A nanobody against the toxin RelE

A tryptophan on a strand near the N-terminus was the most distinctive residue of this site, which also took in helices bearing aromatic and charged side chains. The target was the addiction module toxin RelE from Candidatus Sungbacteria, possibly a single domain of it, and the binder was a nanobody of 122 residues. All structures and changes in binding were computed, and none was measured in a laboratory.

Target sequence: MPARKIEWIEYSSKYTRSFRKLPRGIQEKAREREYIFMADAFDPRLKTHKLHGIFQGYWGYSVDNKYRVIFRFLNGSDALFFDIGLHPIYGGSE

Starting binder sequence: EVQLQASGGGFVQPGGSLRLSCAASGAIFDVDRAGWFRQAPGKEREFVSAIYPELPSIHYYADSVKGRFTISRDNSKNTVYLQMNSLRAEDTATYYCAWQMFGSSAGGITYWGQGTQVTVSS

The two are predicted to dock like this:
């Protein structure tokens, strides 16, 4: 399967606020995972999956075992990062 | 507060070249990535190119401009450039630069320039 390359990420104000509250180690991991995501949004390490319920139309990927990014695809090769954090409800249990 | 000044647009014949500049000024603390977007009349704004701060820098290009456009950065001038070669009528648009500041305190804030017009005559 061809990689789903992401060439630009837009950040919501909610993502920005949530990112600032993360532990520094998680902030660093989130940045590393961002580059993996940009090379292929469906890289198996990310466990990228659709979300349901109040986040219908959004996706989630893993930063580590506990933290996730909530995002959506935009036109072309862009993505919008909506939120990041530790929250079981966001994933809808994958 | 960050201000972006985009410049270098103009009128050029098909096949010609232009070099756009985007200079950042103001309270600049963490600069993560910069990019160029364009918008033609009646169309949505579209991604053109981006430069990321890795070593060596990572460069992205929209398929429509690959091989013709080159993005670069001069850190000493806080300026990002877009060298546009082999210009076509389809490249006619207002070109906007964007800078993202992404550090532990900044959190990925995007600033936009006012744009510079590029017109390629048919």
């Amino acid at each position: 399967m061809p990689a789903r390359k992401i060439e630009w990420i837009e950040y919501s104000s909610k993502y920005t606020r949530s990112f600032r509250k993360l532990p520094r180690g998680i902030q660093e991991k989130a940045r590393e995972r961002e580059y993996i995501f940009m090379a292929d949004a469906f890289d198996p390490r990310l466990k990228t999956h659709k979300l349901h319920g109040i986040f219908q139309g959004y996706w989630g990927y893993s930063v580590d075992n506990k933290y996730r990014v909530i995002f959506r695809f935009l036109n072309g090769s862009d993505a919008l990062f909506f939120d990041i954090g530790l929250h079981p409800i966001y994933g809808g249990s994958e | 507060e960050v201000q972006l000044q985009a410049s270098g647009g103009g009128f050029v014949q098909p096949g010609g070249s232009l070099r756009l500049s985007c200079a950042a000024s103001g309270a600049i603390f963490d600069v993560d990535r910069a990019g160029w977007f364009r918008q033609a009349p009646g169309k949505e704004r579209e991604f053109v190119s981006a430069i990321y701060p890795e070593l060596p820098s990572i460069h992205y290009y929209a398929d429509s401009v690959k091989g013709r456009f080159t993005i670069s950065r001069d850190n000493s001038k806080n300026t990002v450039y877009l060298q546009m070669n082999s210009l076509r009528a389809e490249d006619t648009a207002t070109y906007y630069c964007a800078w993202q500041m992404f550090g532990s305190s900044a959190g990925g804030i995007t600033y936009w320039g006012q744009g510079t017009q590029v017109t390629v005559s048919s």

Residues were numbered sequentially along each chain, without an antibody numbering scheme. In the starting model, the target's Trp8 lay among the binder's Phe37, Phe47, Ala50, Ala98 and Gln100. Each mutant was made from, and compared with, the best design up to that point, called the parent sequence.

Mutant 1. Phe102 in the binder's CDR3, which rested against the target's Tyr11, Phe19 and Arg31, was changed to Glu. Bearing this substitution, the binder was predicted to bind with about unchanged strength, and the parent sequence was kept. The glutamate found no lasting partner, and the salt bridge from binder Asp32 to target Arg31 disappeared. The contacts did not explain why these losses cost so little.

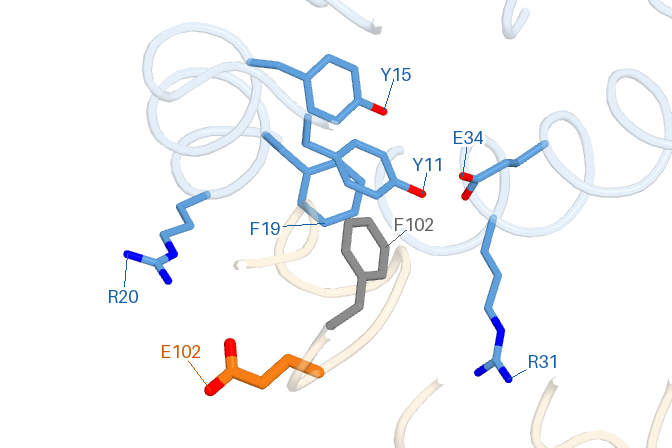
Phe102 to Glu, with the old side chain in gray, the new one in orange and target residues, including Tyr11, Phe19 and Arg31, in blue. In every panel, a dashed line is a polar contact in that particular model; the text goes by what most predictions agree on, which may be fewer bonds.

Mutant 2. Gly108 in CDR3, which only grazed the target's Tyr11 and Thr16, was changed to Pro. Modelled binding improved, and this mutant became the parent sequence. The proline nestled against target Tyr11, Tyr15 and Phe19, and its backbone formed a hydrogen bond with Thr16, although binder Phe102 lost contact with Tyr11. Proline's compact ring suits aromatic surfaces, and its restricted backbone may also have steadied the loop.

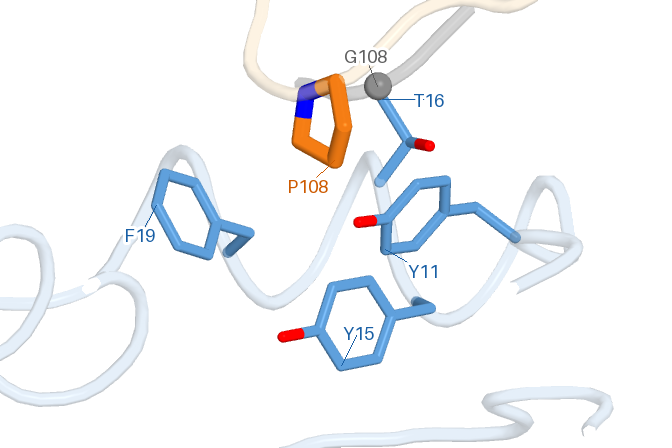
Gly108 to Pro, with target Tyr11, Tyr15, Thr16 and Phe19.

Mutant 3. Gln100 in CDR3 was changed to Trp. The glutamine had lain against the target's Trp8 and Tyr11 and hydrogen-bonded to the backbone of Ile9. With this substitution, expected affinity fell sharply, and the complex could not be modelled with confidence. The bulky indole probably could neither fit this space nor reproduce the hydrogen bond.

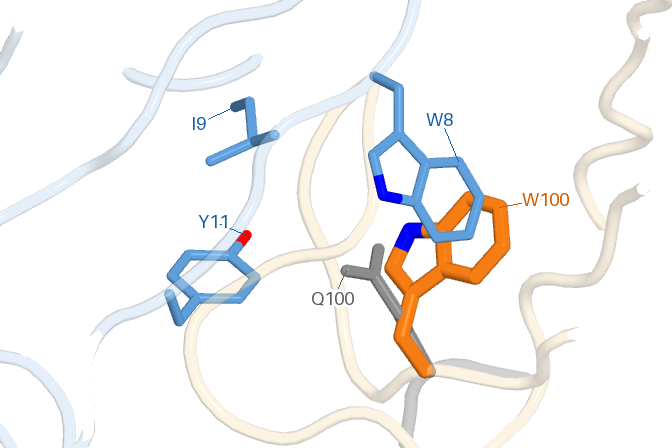
Gln100 to Trp, laid onto the parent's pose, with target Trp8, Ile9 and Tyr11.

Mutant 4. The same Gln100, between the target's Trp8 and Tyr11, was changed to Glu. As a result, predicted affinity decreased greatly, and no reliable binding arrangement emerged. Glutamate has nearly the shape of glutamine, so the likely cause was chemical: it brings a negative charge into an aromatic pocket and cannot donate a hydrogen bond to a backbone carbonyl.

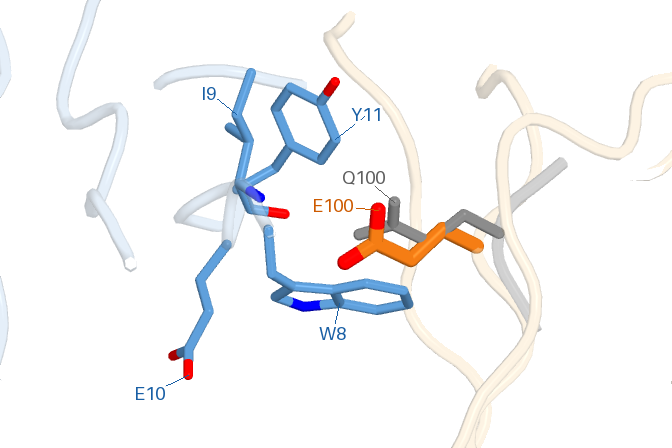
Gln100 to Glu, laid onto the parent's pose, with target Trp8, Ile9, Glu10 and Tyr11.

Mutant 5. The binder's Pro108, seated against target Tyr11, Tyr15 and Phe19, was changed to Val. The binder bearing valine was predicted to hold the target far less well than the parent sequence, and its position on the target became uncertain. Valine is nonpolar and close to proline in size, which suggested that the ring's shape or its restraint of the backbone mattered.

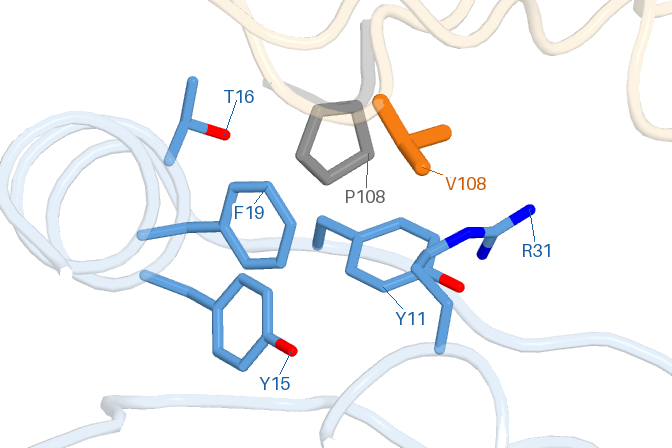
Pro108 to Val, with target Tyr11, Tyr15, Thr16, Phe19 and Arg31.

Mutant 6. Ala34 in CDR1, in faint contact with the target's Trp8, was changed to Gln. In the computed complex, this mutant bound about as favorably as the parent sequence, which was retained. The glutamine also just brushed Trp8. Binder Phe102 regained target Tyr11, while binder Glu44 lost a hydrogen bond to target Asn75. The longer side chain apparently found room without adding anything useful.

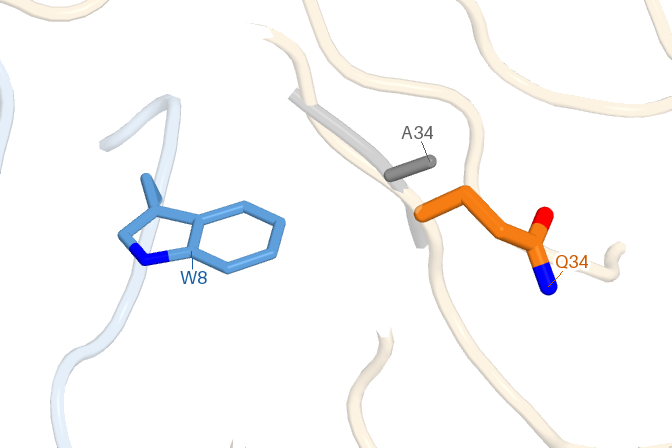
Ala34 to Gln, with target Trp8.

Mutant 7. Ala50 in CDR2, which lay against the target's Trp8, was changed to Val. Bearing this substitution, the binder was predicted to bind less strongly. Valine still met Trp8, but binder Phe47 no longer did, and a new contact between binder Tyr60 and target Lys5 did not make up the difference. The extra methyl groups may have crowded an already snug pocket.

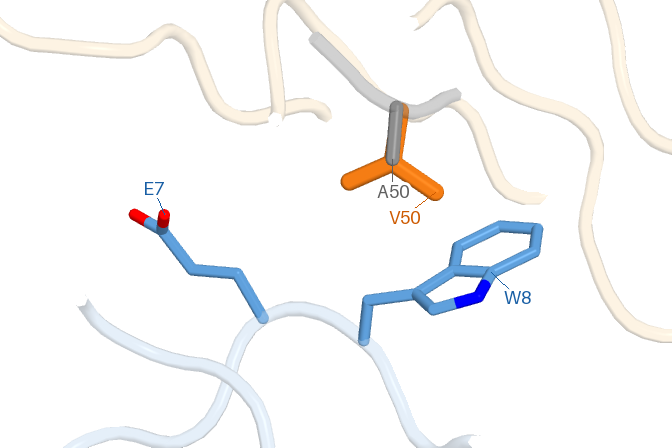
Ala50 to Val, with target Glu7 and Trp8.

Mutant 8. Arg33 in CDR1 was changed to Met. The arginine had leaned on the target's Trp8 and Met38, hydrogen-bonded to Tyr11 and formed a salt bridge with Glu34. Modelled binding became much worse, with no dependable placement of the binder. Methionine can mimic arginine's nonpolar stem, so the loss of the charged, hydrogen-bonding tip was the likely cause.

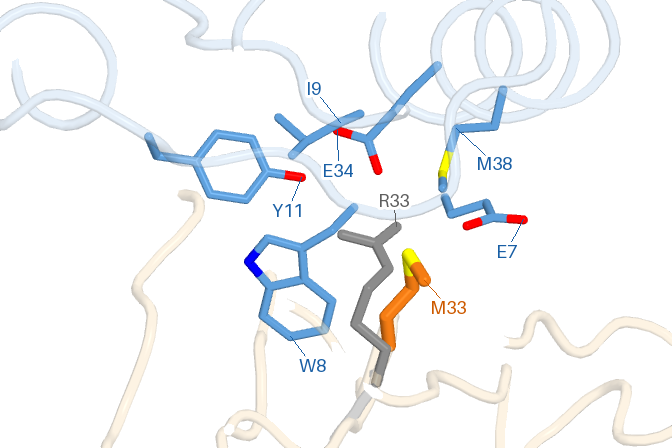
Arg33 to Met, with target residues including Trp8, Tyr11, Glu34 and Met38.

Mutant 9. The binder's Pro108, beside the target's aromatic cluster and Thr16, was changed to Leu. With leucine there, affinity was expected to drop steeply, and the model settled on no convincing complex. As with valine, a nonpolar side chain was not enough, probably because it projected differently and left the backbone freer.

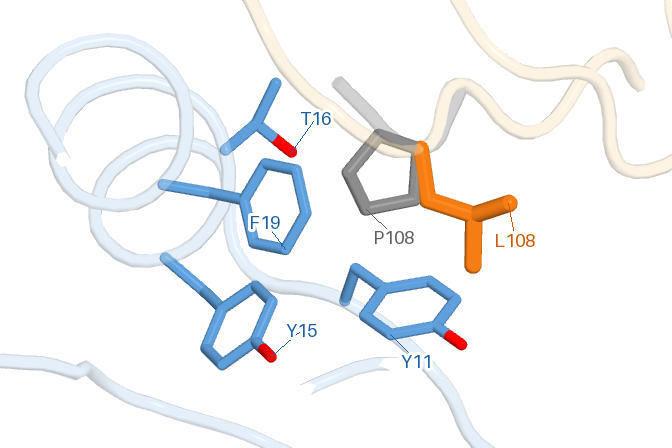
Pro108 to Leu, laid onto the parent's pose, with target Tyr11, Tyr15, Thr16 and Phe19.

Mutant 10. The binder's Gln100, with its hydrogen bond to the backbone of target Ile9, was changed to Ser. As a result, computed affinity decreased, though less than with Trp or Glu. Serine made only glancing contact with target Trp8 and Tyr11, and the hydrogen bond was gone. It seemed too short to do glutamine's work, but introduced neither bulk nor charge.

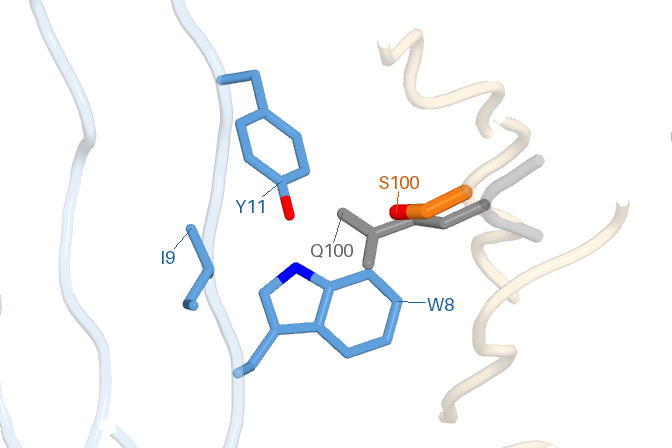
Gln100 to Ser, with target Trp8, Ile9 and Tyr11.

Mutant 11. Tyr52 in CDR2, which hydrogen-bonded to the backbone of target Glu7 and rested on Met38, was changed to Glu. The binder bearing glutamate was predicted to hold the target about as well as the parent sequence, which stayed in place. The new residue merely skimmed target Tyr35 and Met38. Binder Phe102 regained target Tyr11, and binder Glu44 lost its bond to target Asn75. The tyrosine's contacts thus appeared dispensable.

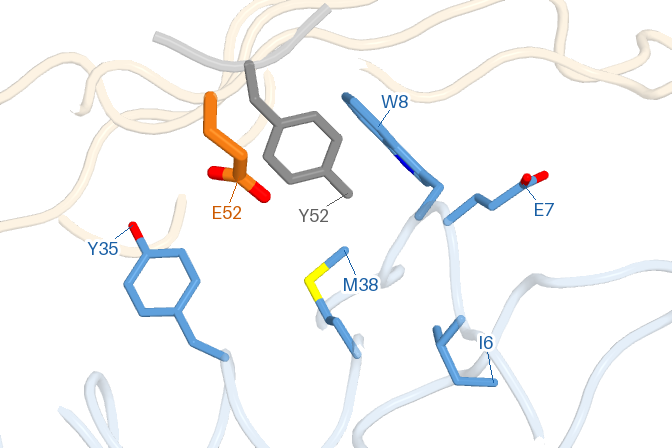
Tyr52 to Glu, with target residues including Glu7, Tyr35 and Met38.

Mutant 12. Asp32 in CDR1, which formed a salt bridge with the target's Arg31 but also sat near the like charge of Glu34, was changed to Asn. In the modelled complex, this mutant bound about as favorably as the parent sequence and was not carried forward. Asparagine made no persistent contact. Binder Tyr52 gained contact with target Tyr35, and binder Arg33 lost contact with Trp8. Removing the charge may have cancelled an attraction and a repulsion together.

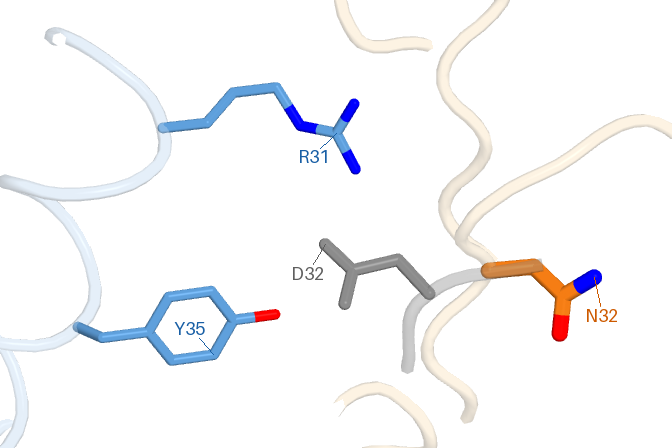
Asp32 to Asn, with target Arg31 and Tyr35.

Mutant 13. Ser105 in CDR3, now only lightly touching the target's Arg20, was changed to Pro. Bearing this substitution, the binder was predicted to bind with roughly unchanged strength, so the parent sequence remained. Proline touched Arg20 just as lightly, while binder Tyr52 and Phe102 picked up target Tyr35 and Tyr11, respectively. With little surface to rest on, a proline here apparently offered no advantage.

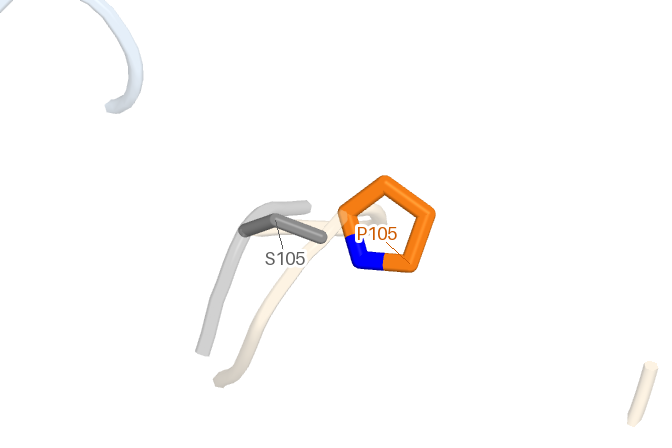
Ser105 to Pro, with no target residue close enough to be drawn.

Mutant 14. The binder's Arg33, partner of target Tyr11 and Glu34, was changed to Pro. Predicted binding got worse, and the binder could not be placed with confidence. Like methionine, proline offered no charge or hydrogen-bond donor, which probably accounted for the decline. Why it fared less badly than methionine was unclear.

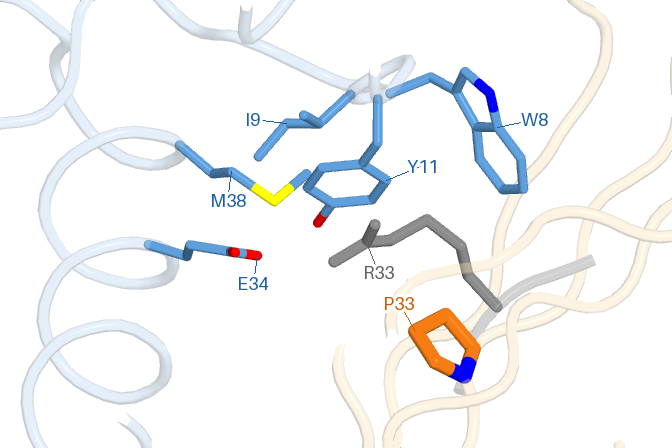
Arg33 to Pro, with target Trp8, Ile9, Tyr11, Glu34 and Met38.

Mutant 15. The binder's Pro108, in contact with target Tyr11, Tyr15 and Phe19, was changed to Tyr. With this substitution, expected affinity fell by a large margin, and no trustworthy arrangement was found. Aromatic neighbors evidently did not call for an aromatic partner. Together with valine and leucine, the result suggested a spot that suited proline's tight ring and had little tolerance for projecting side chains.

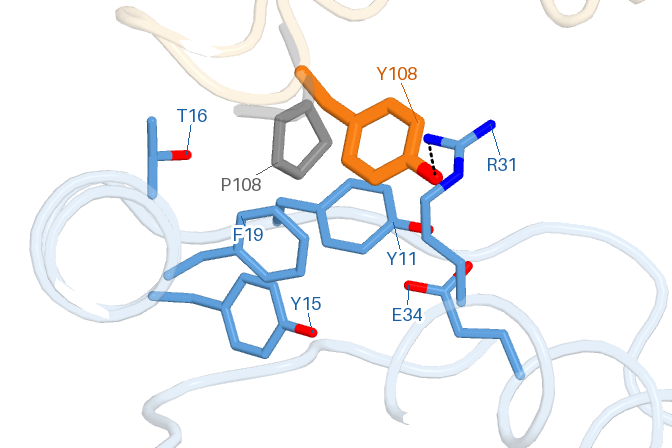
Pro108 to Tyr, with target residues including Tyr11, Tyr15, Thr16 and Phe19.

Mutant 16. Gly107 in CDR3, which skirted the target's Thr16, Phe19 and Arg20, was changed to Ala. As a result, modelled affinity decreased. Alanine made firmer contact with Thr16 and Phe19, but binder Pro108 lost target Tyr15, binder Arg33 lost target Trp8, and the salt bridge from binder Asp32 to target Arg31 broke. The added methyl may have wedged the loop away from the helix, so a local gain came at a wider cost.

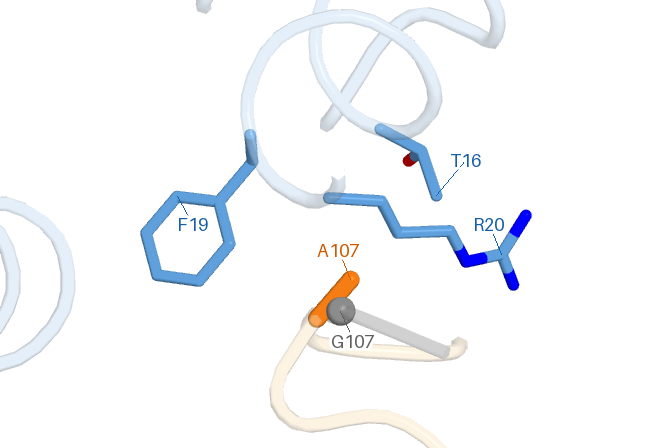
Gly107 to Ala, with target Thr16, Phe19 and Arg20.

Mutant 17. The binder's Arg33, which reached target Trp8, Tyr11, Glu34 and Met38, was changed to Phe. The binder bearing phenylalanine was predicted to hold the target much less well than the parent sequence, and its docking was uncertain. An aromatic ring might suit Trp8 and Met38, but like Met and Pro it had nothing for Glu34 or the Tyr11 hydroxyl, the probable common cause.

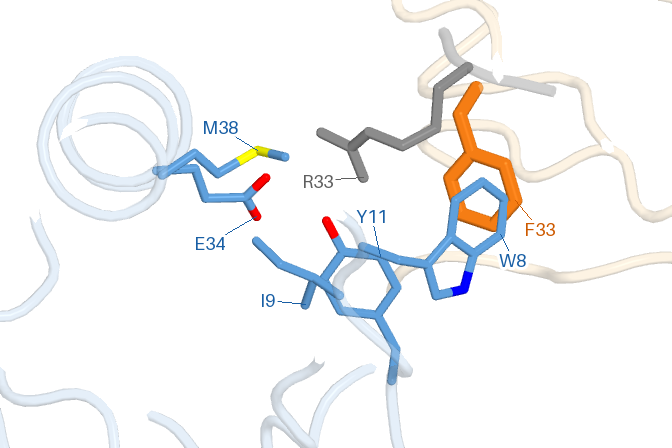
Arg33 to Phe, laid onto the parent's pose, with target Trp8, Ile9, Tyr11, Glu34 and Met38.

Mutant 18. The binder's Gln100, flanked by target Trp8 and Tyr11 and bonded to the Ile9 backbone, was changed to Tyr. In the computed complex, this mutant bound far less favorably than the parent sequence and had no well-defined position. Tyrosine can donate a hydrogen bond, but its rigid ring probably crowded the pocket, as proposed for tryptophan, and put the donor in the wrong place.

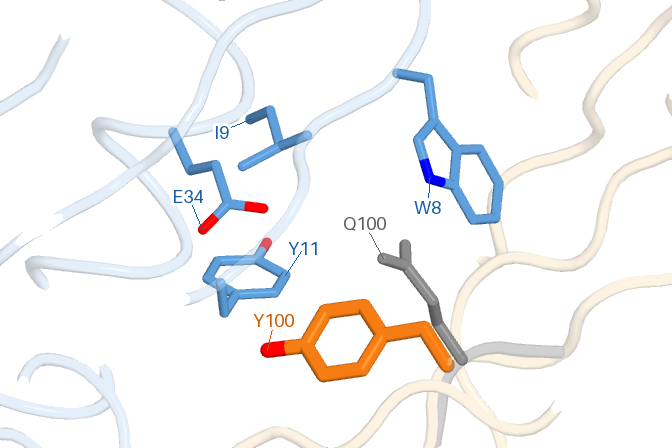
Gln100 to Tyr, laid onto the parent's pose, with target Trp8, Ile9, Tyr11 and Glu34.

Mutant 19. Ser104 in CDR3, which had no consistent contact with the target, was changed to Tyr. Bearing this substitution, the binder was predicted to bind far more strongly, and the mutant became the parent sequence. The tyrosine lay against target Phe19, Arg24, Gln27 and Glu28, and its backbone hydrogen-bonded to Gln27. A ring with a polar tip suits such a mixed surface, and it probably helped by extending the interface from a previously idle position.

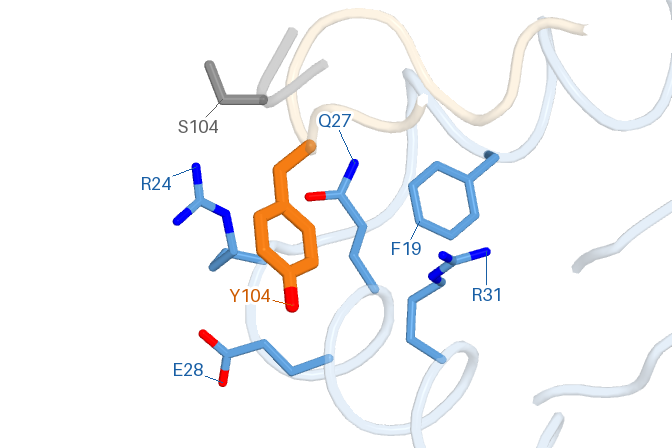
Ser104 to Tyr, with target Phe19, Arg24, Gln27, Glu28 and Arg31.

The best design overall carried Gly108 to Pro and Ser104 to Tyr. It was predicted to bind far better than the starting design, although its interface was modelled with only moderate confidence.

Final binder sequence: EVQLQASGGGFVQPGGSLRLSCAASGAIFDVDRAGWFRQAPGKEREFVSAIYPELPSIHYYADSVKGRFTISRDNSKNTVYLQMNSLRAEDTATYYCAWQMFGYSAGPITYWGQGTQVTVSS

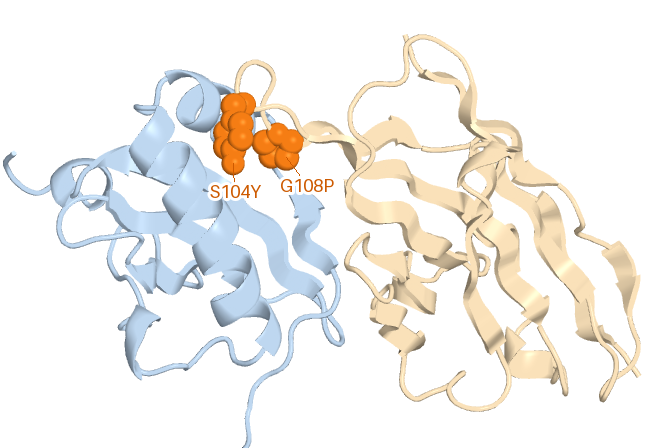
The final complex, with the target in pale blue, the binder in pale orange and the substituted side chains, Tyr104 and Pro108, as orange spheres.

The predictions favored a binder that enclosed the target's Trp8 closely, with Ala rather than Val at binder position 50. Beside that pocket they favored Gln100, a slim, neutral side chain able to reach the backbone of target Ile9, and Arg33, whose charged tip engaged target Tyr11 and Glu34. Along the target's helices they favored Pro108 against Tyr11, Tyr15 and Phe19, Gly107 next to it, and Tyr104 on the patch from Phe19 to Glu28. Binder positions 32, 34, 52, 102 and 105 each tolerated the one substitution tried, without clear gain. The changes to avoid, by these predictions, were nonpolar residues at binder position 33, aromatic, acidic or short ones at 100, projecting side chains at 108, and added bulk at 50 or 107.